Client: My target is ribosomal protein uL6 from Rhodopirellula baltica: MSRIGNKPVAIPSGVTVSIADRNIDVEGPKGKLSFKHRPEVKVAVDSDTNQVIVSRDGDDRPSREFHGLTRAIVANMLVGVKDGYEKKLEIVGVGYLASISGDTLQLRVGYANELHRKIPTDLTVTCPDQTHVVIQGCDKQSVGQFAAEIRSLRKPEPYKGKGIRYQGEQVKIKPGKSATK

My starting nanobody is: QLQLVESGGGLVQAGGSLRLSCTASGRGAAYGWFRQGPGKEREFVASILGFSGSTYYADSVKGRFTISRDNAKNTLYLQMNSLKSEDTAVYYCAKAASSRAVDLISDPNSEWVWGKGTRVTVSS

Folding the sequences together gives this model.
Amino acid sequence: MSRIGNKPVAIPSGVTVSIADRNIDVEGPKGKLSFKHRPEVKVAVDSDTNQVIVSRDGDDRPSREFHGLTRAIVANMLVGVKDGYEKKLEIVGVGYLASISGDTLQLRVGYANELHRKIPTDLTVTCPDQTHVVIQGCDKQSVGQFAAEIRSLRKPEPYKGKGIRYQGEQVKIKPGKSATK
Amino acid sequence: QLQLVESGGGLVQAGGSLRLSCTASGRGAAYGWFRQGPGKEREFVASILGFSGSTYYADSVKGRFTISRDNAKNTLYLQMNSLKSEDTAVYYCAKAASSRAVDLISDPNSEWVWGKGTRVTVSS
């Protein structure tokens, strides 16, 4: 915790950081993010080194925890507005499909009805083909949360691995009924 | 209503190169190049995602064509190398109608906004 929280966070080229009244505003080529940090920490920009410094006055457990969390959030915000975040989902199963109509992701994953989920306004979602979904945005938590939400609509089942998985996710498949001999 | 303007087409010998460009104002979830040969349907050539810059190519052009975008100039490019007579077509610039979502980026029937096209002729 303290090792991560003490390390300065470099500001990438093309990214601006402003801090006022515990509000951290970050803007870059991919967009902008805002975060209000806890009063237990102090956040400042070192213009000489072009770094964000996260520090704390107290040494109690909450202050140490908020210090590390704040440093991690700031690091994620800088990467997000500079490069962006992405999660890729894969849909496995005969007749299982993904499509997009307007700003709605549509999923056919074995239920009687097609499932619909509105794409959050801070995210970009594309279907390169009918079995892949690419979720992108500046906010790491927003990207991850939406990806996890979609995966949870039909988690991979243990017999044939059918369902929605993260691309590259290793899905454990149960052995057949060989034990019955 | 014209939002996309292609340029750079022309006559070129087989094995040669051309660079197409397209001014594509406004943000799209993806941008692409499609082409239509004589008597053929419009087919996918290449696409680039608006947010990440990830690229996708038709198998027939992979390794020979490169799509890129200059965000500051709102310009989409297609660098075409090692041209073949089979590449003869009208090339269309495309932008996804939505700034946040696009279905099937290789499908000309997806919700694209099209340019007027630029002709490329590859002589043997």

Where do they meet?

Consultant: Structures and outcomes here are computed, not measured. Numbering is sequential along each chain, without an antibody scheme. The binder's CDR3 loop pairs backbone to backbone with the target strand spanning Val125 to Cys127, while CDR2 lies against target Lys30, Gly84 and Gln136.

Client: Is S52R harmful or helpful?

Consultant: Helpful, by prediction, so it enters the parent sequence. In CDR2, Ser52 hydrogen-bonds to target Gln136. Arginine holds that residue through its backbone, bonds to the target's Gly84 backbone and rests against Glu86. Its reach and positive charge probably suit this acidic neighbour.

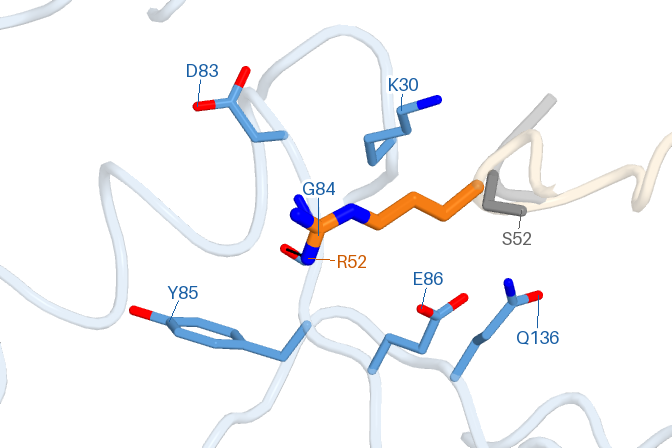
S52R near target Gly84, Glu86 and Gln136, with the old side chain gray, the new orange and target residues blue. Dashes in these pictures mark polar contacts in a single prediction; the description keeps to bonds found in a majority of the models.

Client: Should D103W keep, gain or lose binding?

Consultant: It is likely to lose binding. The binder's Asp103, in CDR3, touches target Ser99 and Ile100 and hydrogen-bonds to the Ile100 backbone. Tryptophan reaches target Cys127 and Gln130 too, but that apparently cannot repay the lost bond.

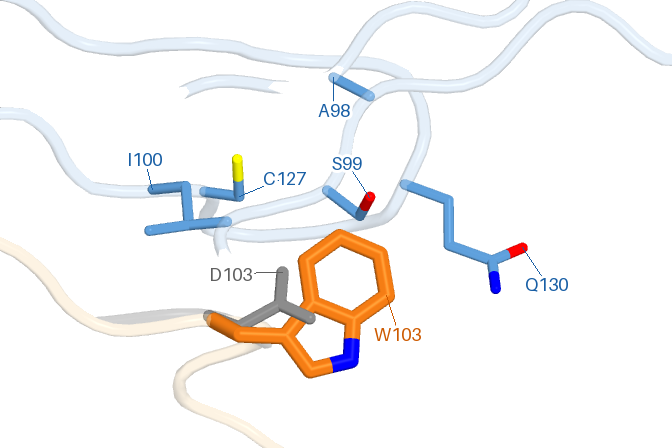
D103W near target Ser99, Ile100, Cys127 and Gln130.

Client: Does F51Y with Y56Q weaken binding?

Consultant: Yes, predicted binding falls sharply. Binder Phe51 nestles among target Lys30, Gly84 and Gln136 to Cys138, while binder Tyr56 covers target Pro128. Added polarity may disturb this packing, but the design has no reliable placement.

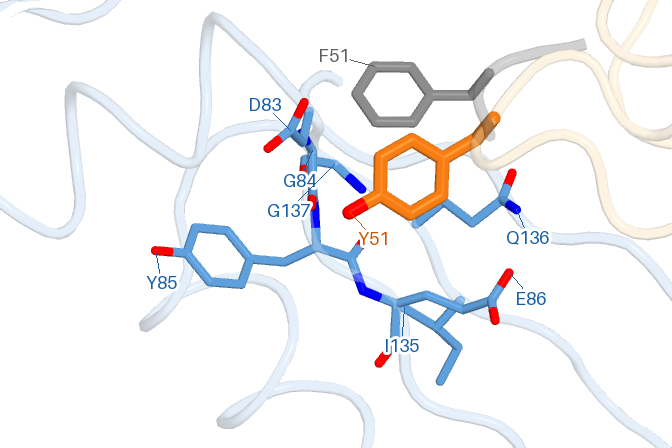
F51Y overlaid on the parent pose, near target Gly84, Gln136 and Gly137.

Client: Does R52N with D103I bind better than the parent sequence?

Consultant: No, it is predicted to be far poorer. Asparagine bonds to target Glu86 and Gln136 but loses Gly84, and isoleucine gives up the bond to target Ile100. Binder Val102 also loses its backbone pairing with target Val125. Either replacement could be responsible.

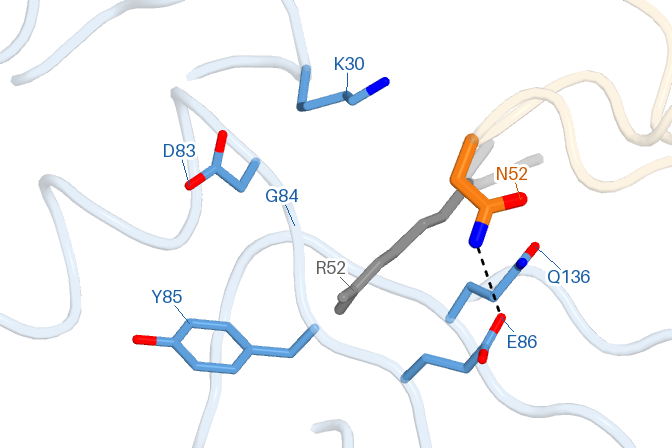
R52N near target Gly84, Glu86 and Gln136.

Client: Does L104I help or harm?

Consultant: It is predicted to help, and is carried forward. Both side chains lie against the target loop at Asp129 and Gln130, and isoleucine actually loses a backbone bond to target Cys127. The contacts do not explain the gain.

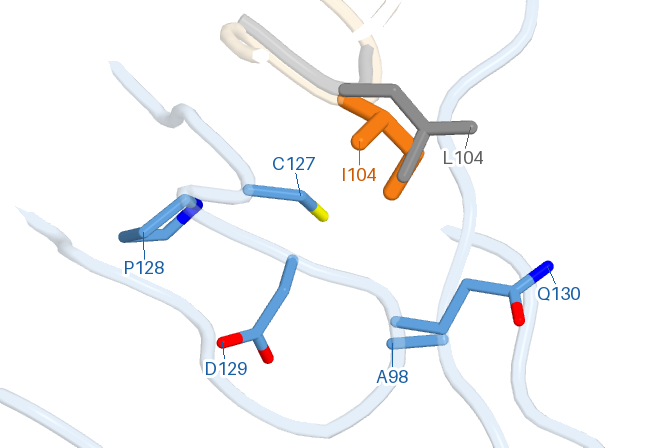
L104I near target Cys127, Asp129 and Gln130.

Client: What happens to binding with D103V?

Consultant: A large loss is expected. Valine only grazes target Ser99, Ile100 and Cys127, and its side chain cannot supply aspartate's hydrogen bond. Neighbouring binder Val102 loses its bond to target Cys127, suggesting that aspartate helps position the loop.

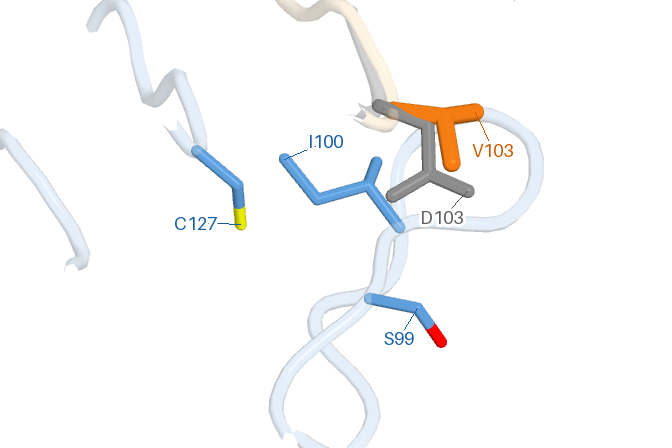
D103V near target Ser99, Ile100 and Cys127.

Client: Does Y56R weaken binding?

Consultant: Yes, greatly, in the prediction. The tyrosine rests on target Pro128, and aromatic rings often pack well against proline. Flexible, charged arginine may be a poor substitute, although its placement is uncertain.

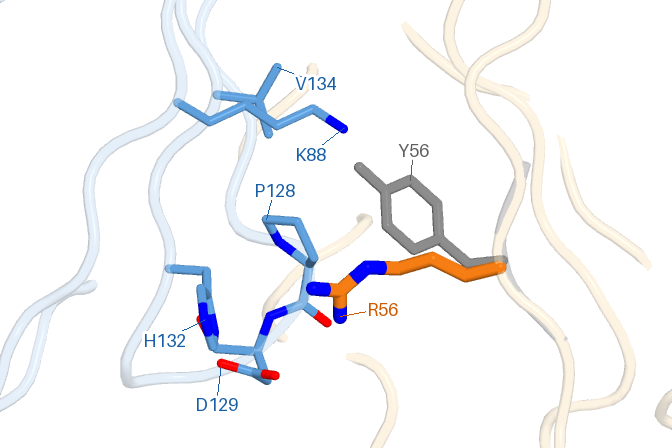
Y56R overlaid on the parent pose, near target Lys88 and Pro128.

Client: Is the I104G design a better binder than its parent?

Consultant: No, it is computed to be much poorer, with no dependable pose. Glycine removes the side chain that meets target Asp129 and Gln130, and may also loosen CDR3.

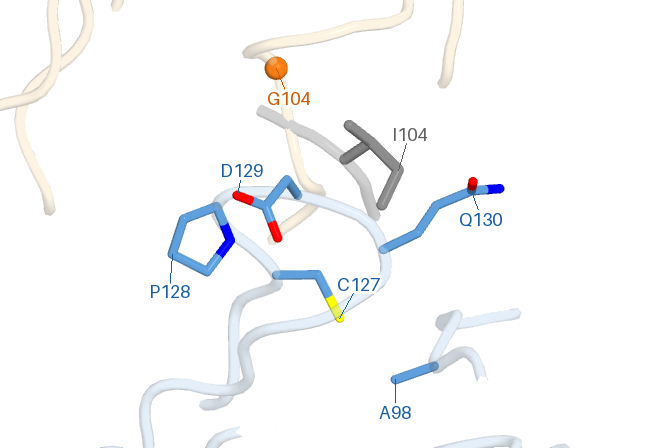
I104G overlaid on the parent pose, near target Asp129 and Gln130.

Client: Is F51Y with R100G harmful or helpful?

Consultant: Very harmful, according to the prediction. Tyr51 adds a backbone bond to target Gln136 but loses Gly84 and Cys138. Binder Arg100 forms a salt bridge with the target's Asp103 and bonds to its Ile119 and Pro120 backbones; glycine retains only the backbone pairing with target Val125. The two effects cannot be separated.

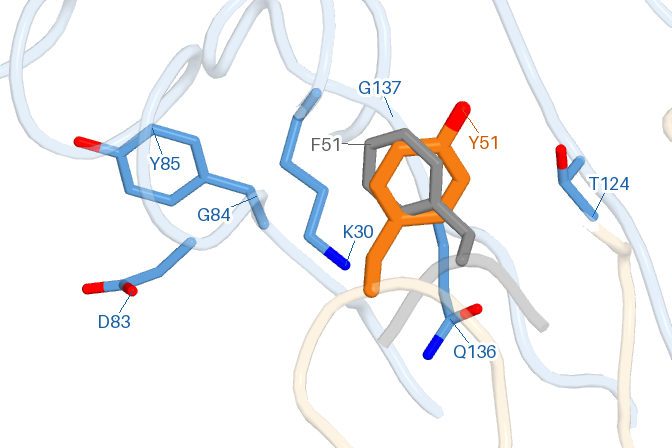
F51Y near target Lys30, Gly84, Thr124 and Gln136.

Client: Should R52G with R100D keep, gain or lose binding?

Consultant: It is likely to lose a great deal. Glycine lacks the side chain that reaches target Gly84, and aspartate could repel the target's Asp103. Without a trustworthy pose, both explanations are tentative.

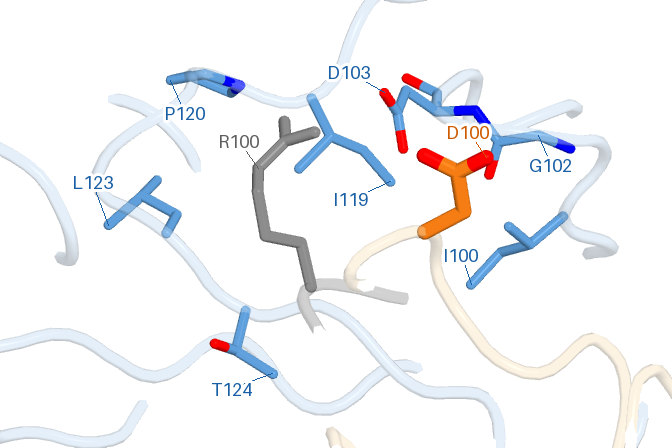
R100D overlaid on the parent pose, near target Asp103, Ile119 and Pro120.

Client: Does R52K with S54H weaken binding?

Consultant: No, predicted binding strengthens, and both join the parent sequence. Lysine keeps arginine's bonds to target Gly84 and Gln136 while packing against Glu86 and Gln136. Histidine keeps serine's bond to target Glu86 and adds contact with Glu86 and Lys88. Fuller packing may explain the gain, though neither replacement earns sole credit.

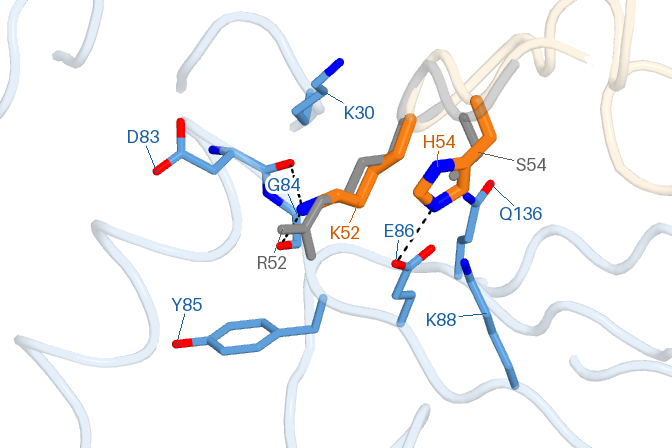
R52K and S54H near target Gly84, Glu86, Lys88 and Gln136.

Client: Does A29T improve on the parent sequence?

Consultant: No, modelled binding is poorer. At this CDR1 position, alanine and threonine both merely brush target Thr124 and Thr126, so the contacts offer no reason.

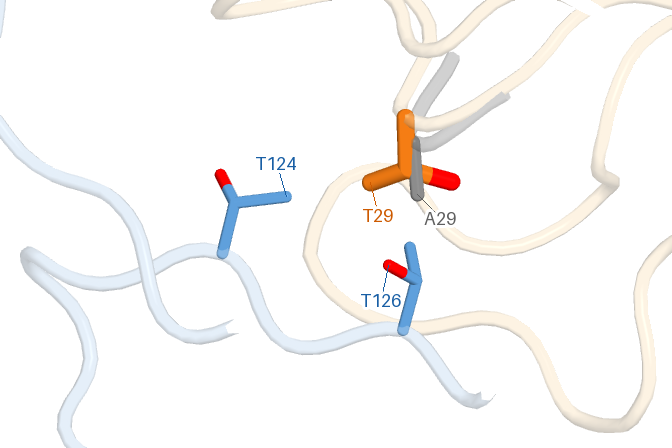
A29T near target Thr124 and Thr126.

Client: Is F51S with A101Q helpful or harmful?

Consultant: It is predicted to be very harmful. Serine keeps the backbone bond to target Lys30, but phenylalanine's broad packing shrinks to Gln136 alone. Glutamine keeps alanine's contact with target Ile100 and adds a bond to the Gly102 backbone. Losing the ring is a plausible cause, though not isolated.

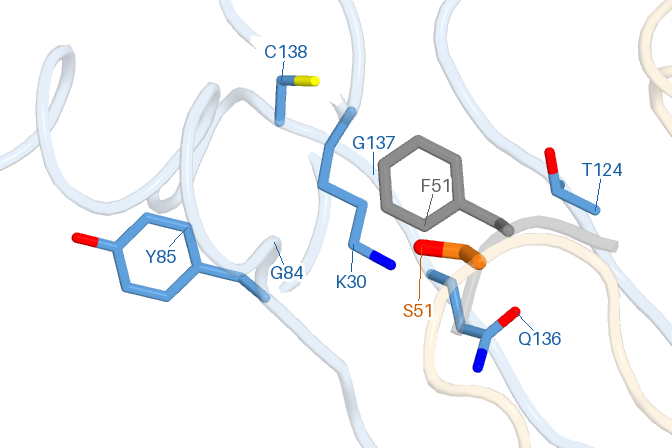
F51S near target Lys30, Gly84, Gln136 and Cys138.

Client: Would S98Y keep, gain or lose binding?

Consultant: It is likely to lose binding. Binder Ser98 scarcely meets the target's Asp103. Tyrosine reaches target Gly102, but binder Arg100 stops packing against target Asp103, so the bulk may disturb its neighbours.

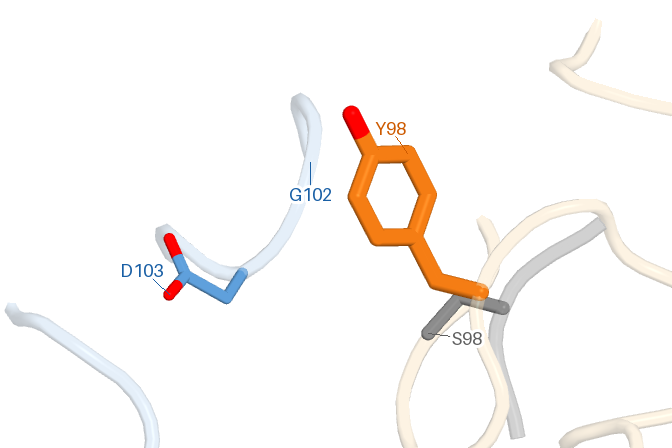
S98Y near target Gly102 and Asp103.

Client: Does H54I with D103I weaken binding?

Consultant: Yes, the expected loss is large. Ile54 gives up histidine's bond to target Glu86 and its close fit against Glu86 and Lys88. Ile103 gives up the bond to target Ile100. Both nonpolar side chains make only glancing contact, and either could contribute.

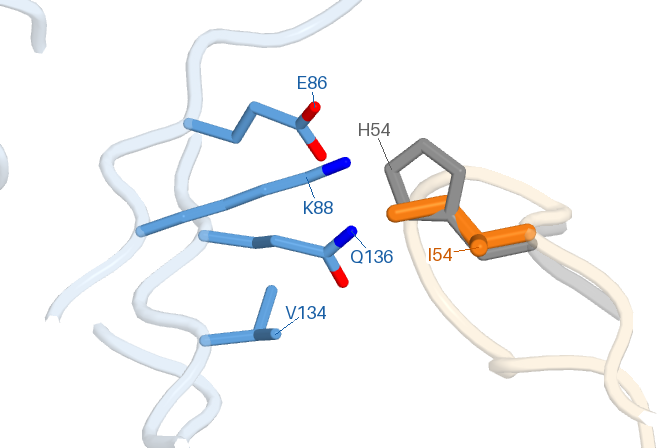
H54I near target Glu86, Lys88, Val134 and Gln136.

Client: Is Y56G with I104A better than the parent sequence?

Consultant: No, it is predicted to bind far worse, and cannot be placed reliably. Both replacements trim side chains that cover the target loop from Pro128 to Gln130, presumably sacrificing packing.

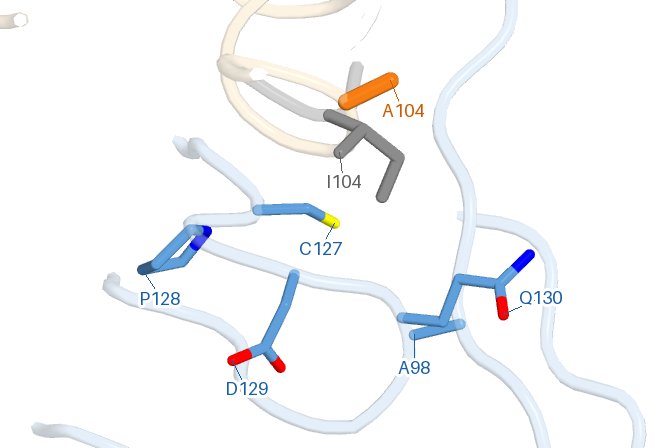
I104A overlaid on the parent pose, near target Pro128, Asp129 and Gln130.

Client: Is R100N harmful or helpful?

Consultant: Neither, by prediction, so the parent keeps arginine. Asparagine loses the salt bridge to target Asp103, but bonds to the target's Pro120 and Leu123 backbones and preserves the Val125 pairing. The salt bridge seems dispensable when such bonds remain.

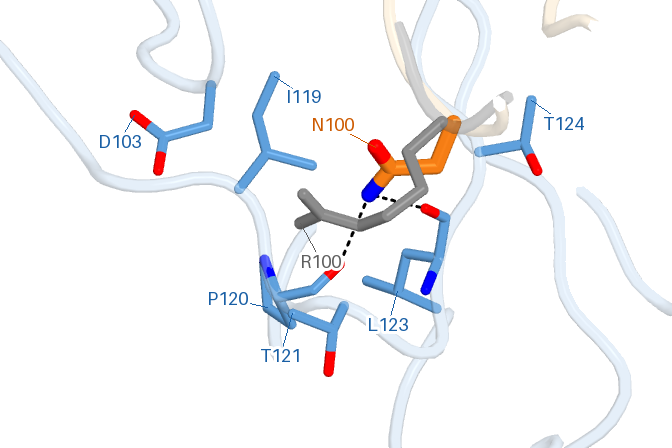
R100N near target Asp103, Pro120 and Leu123.

Client: Which design is best overall?

Consultant: The one carrying S52K, S54H and L104I relative to the start. It has far better predicted binding and a confidently modelled interface: QLQLVESGGGLVQAGGSLRLSCTASGRGAAYGWFRQGPGKEREFVASILGFKGHTYYADSVKGRFTISRDNAKNTLYLQMNSLKSEDTAVYYCAKAASSRAVDIISDPNSEWVWGKGTRVTVSS

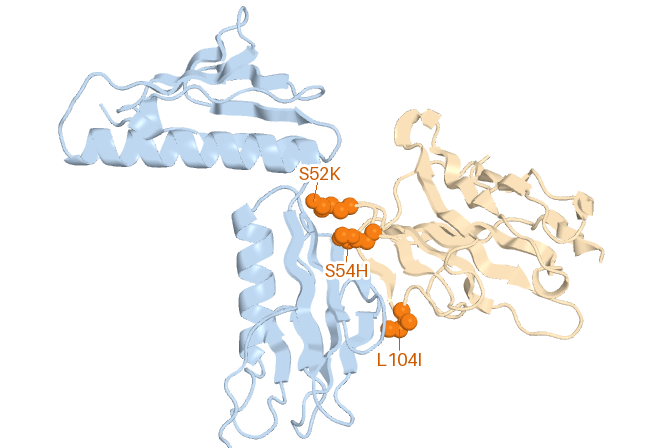
The final complex, with the target pale blue, the binder pale orange and side chains that differ from the start as orange spheres.

Client: What does this target want from a binder?

Consultant: The predictions favor backbone pairing of binder Arg100, Val102 and Ile105 with target Val125 and Cys127. Around that, they favor aspartate at binder position 103 to bond with target Ile100, isoleucine at binder 104, and a hydrogen-bond donor, arginine or asparagine, at binder 100.

In and around CDR2, they favor Phe51 for broad packing, Tyr56 against target Pro128, and a long, positive residue at 52, with the Lys52 and His54 pair doing best beside target Glu86.

They disfavor hydrophobic replacements at binder 103, glycine at 104, arginine at 56, threonine at 29 and tyrosine at 98. Replacing Phe51 also looks risky, though that evidence comes only from paired replacements.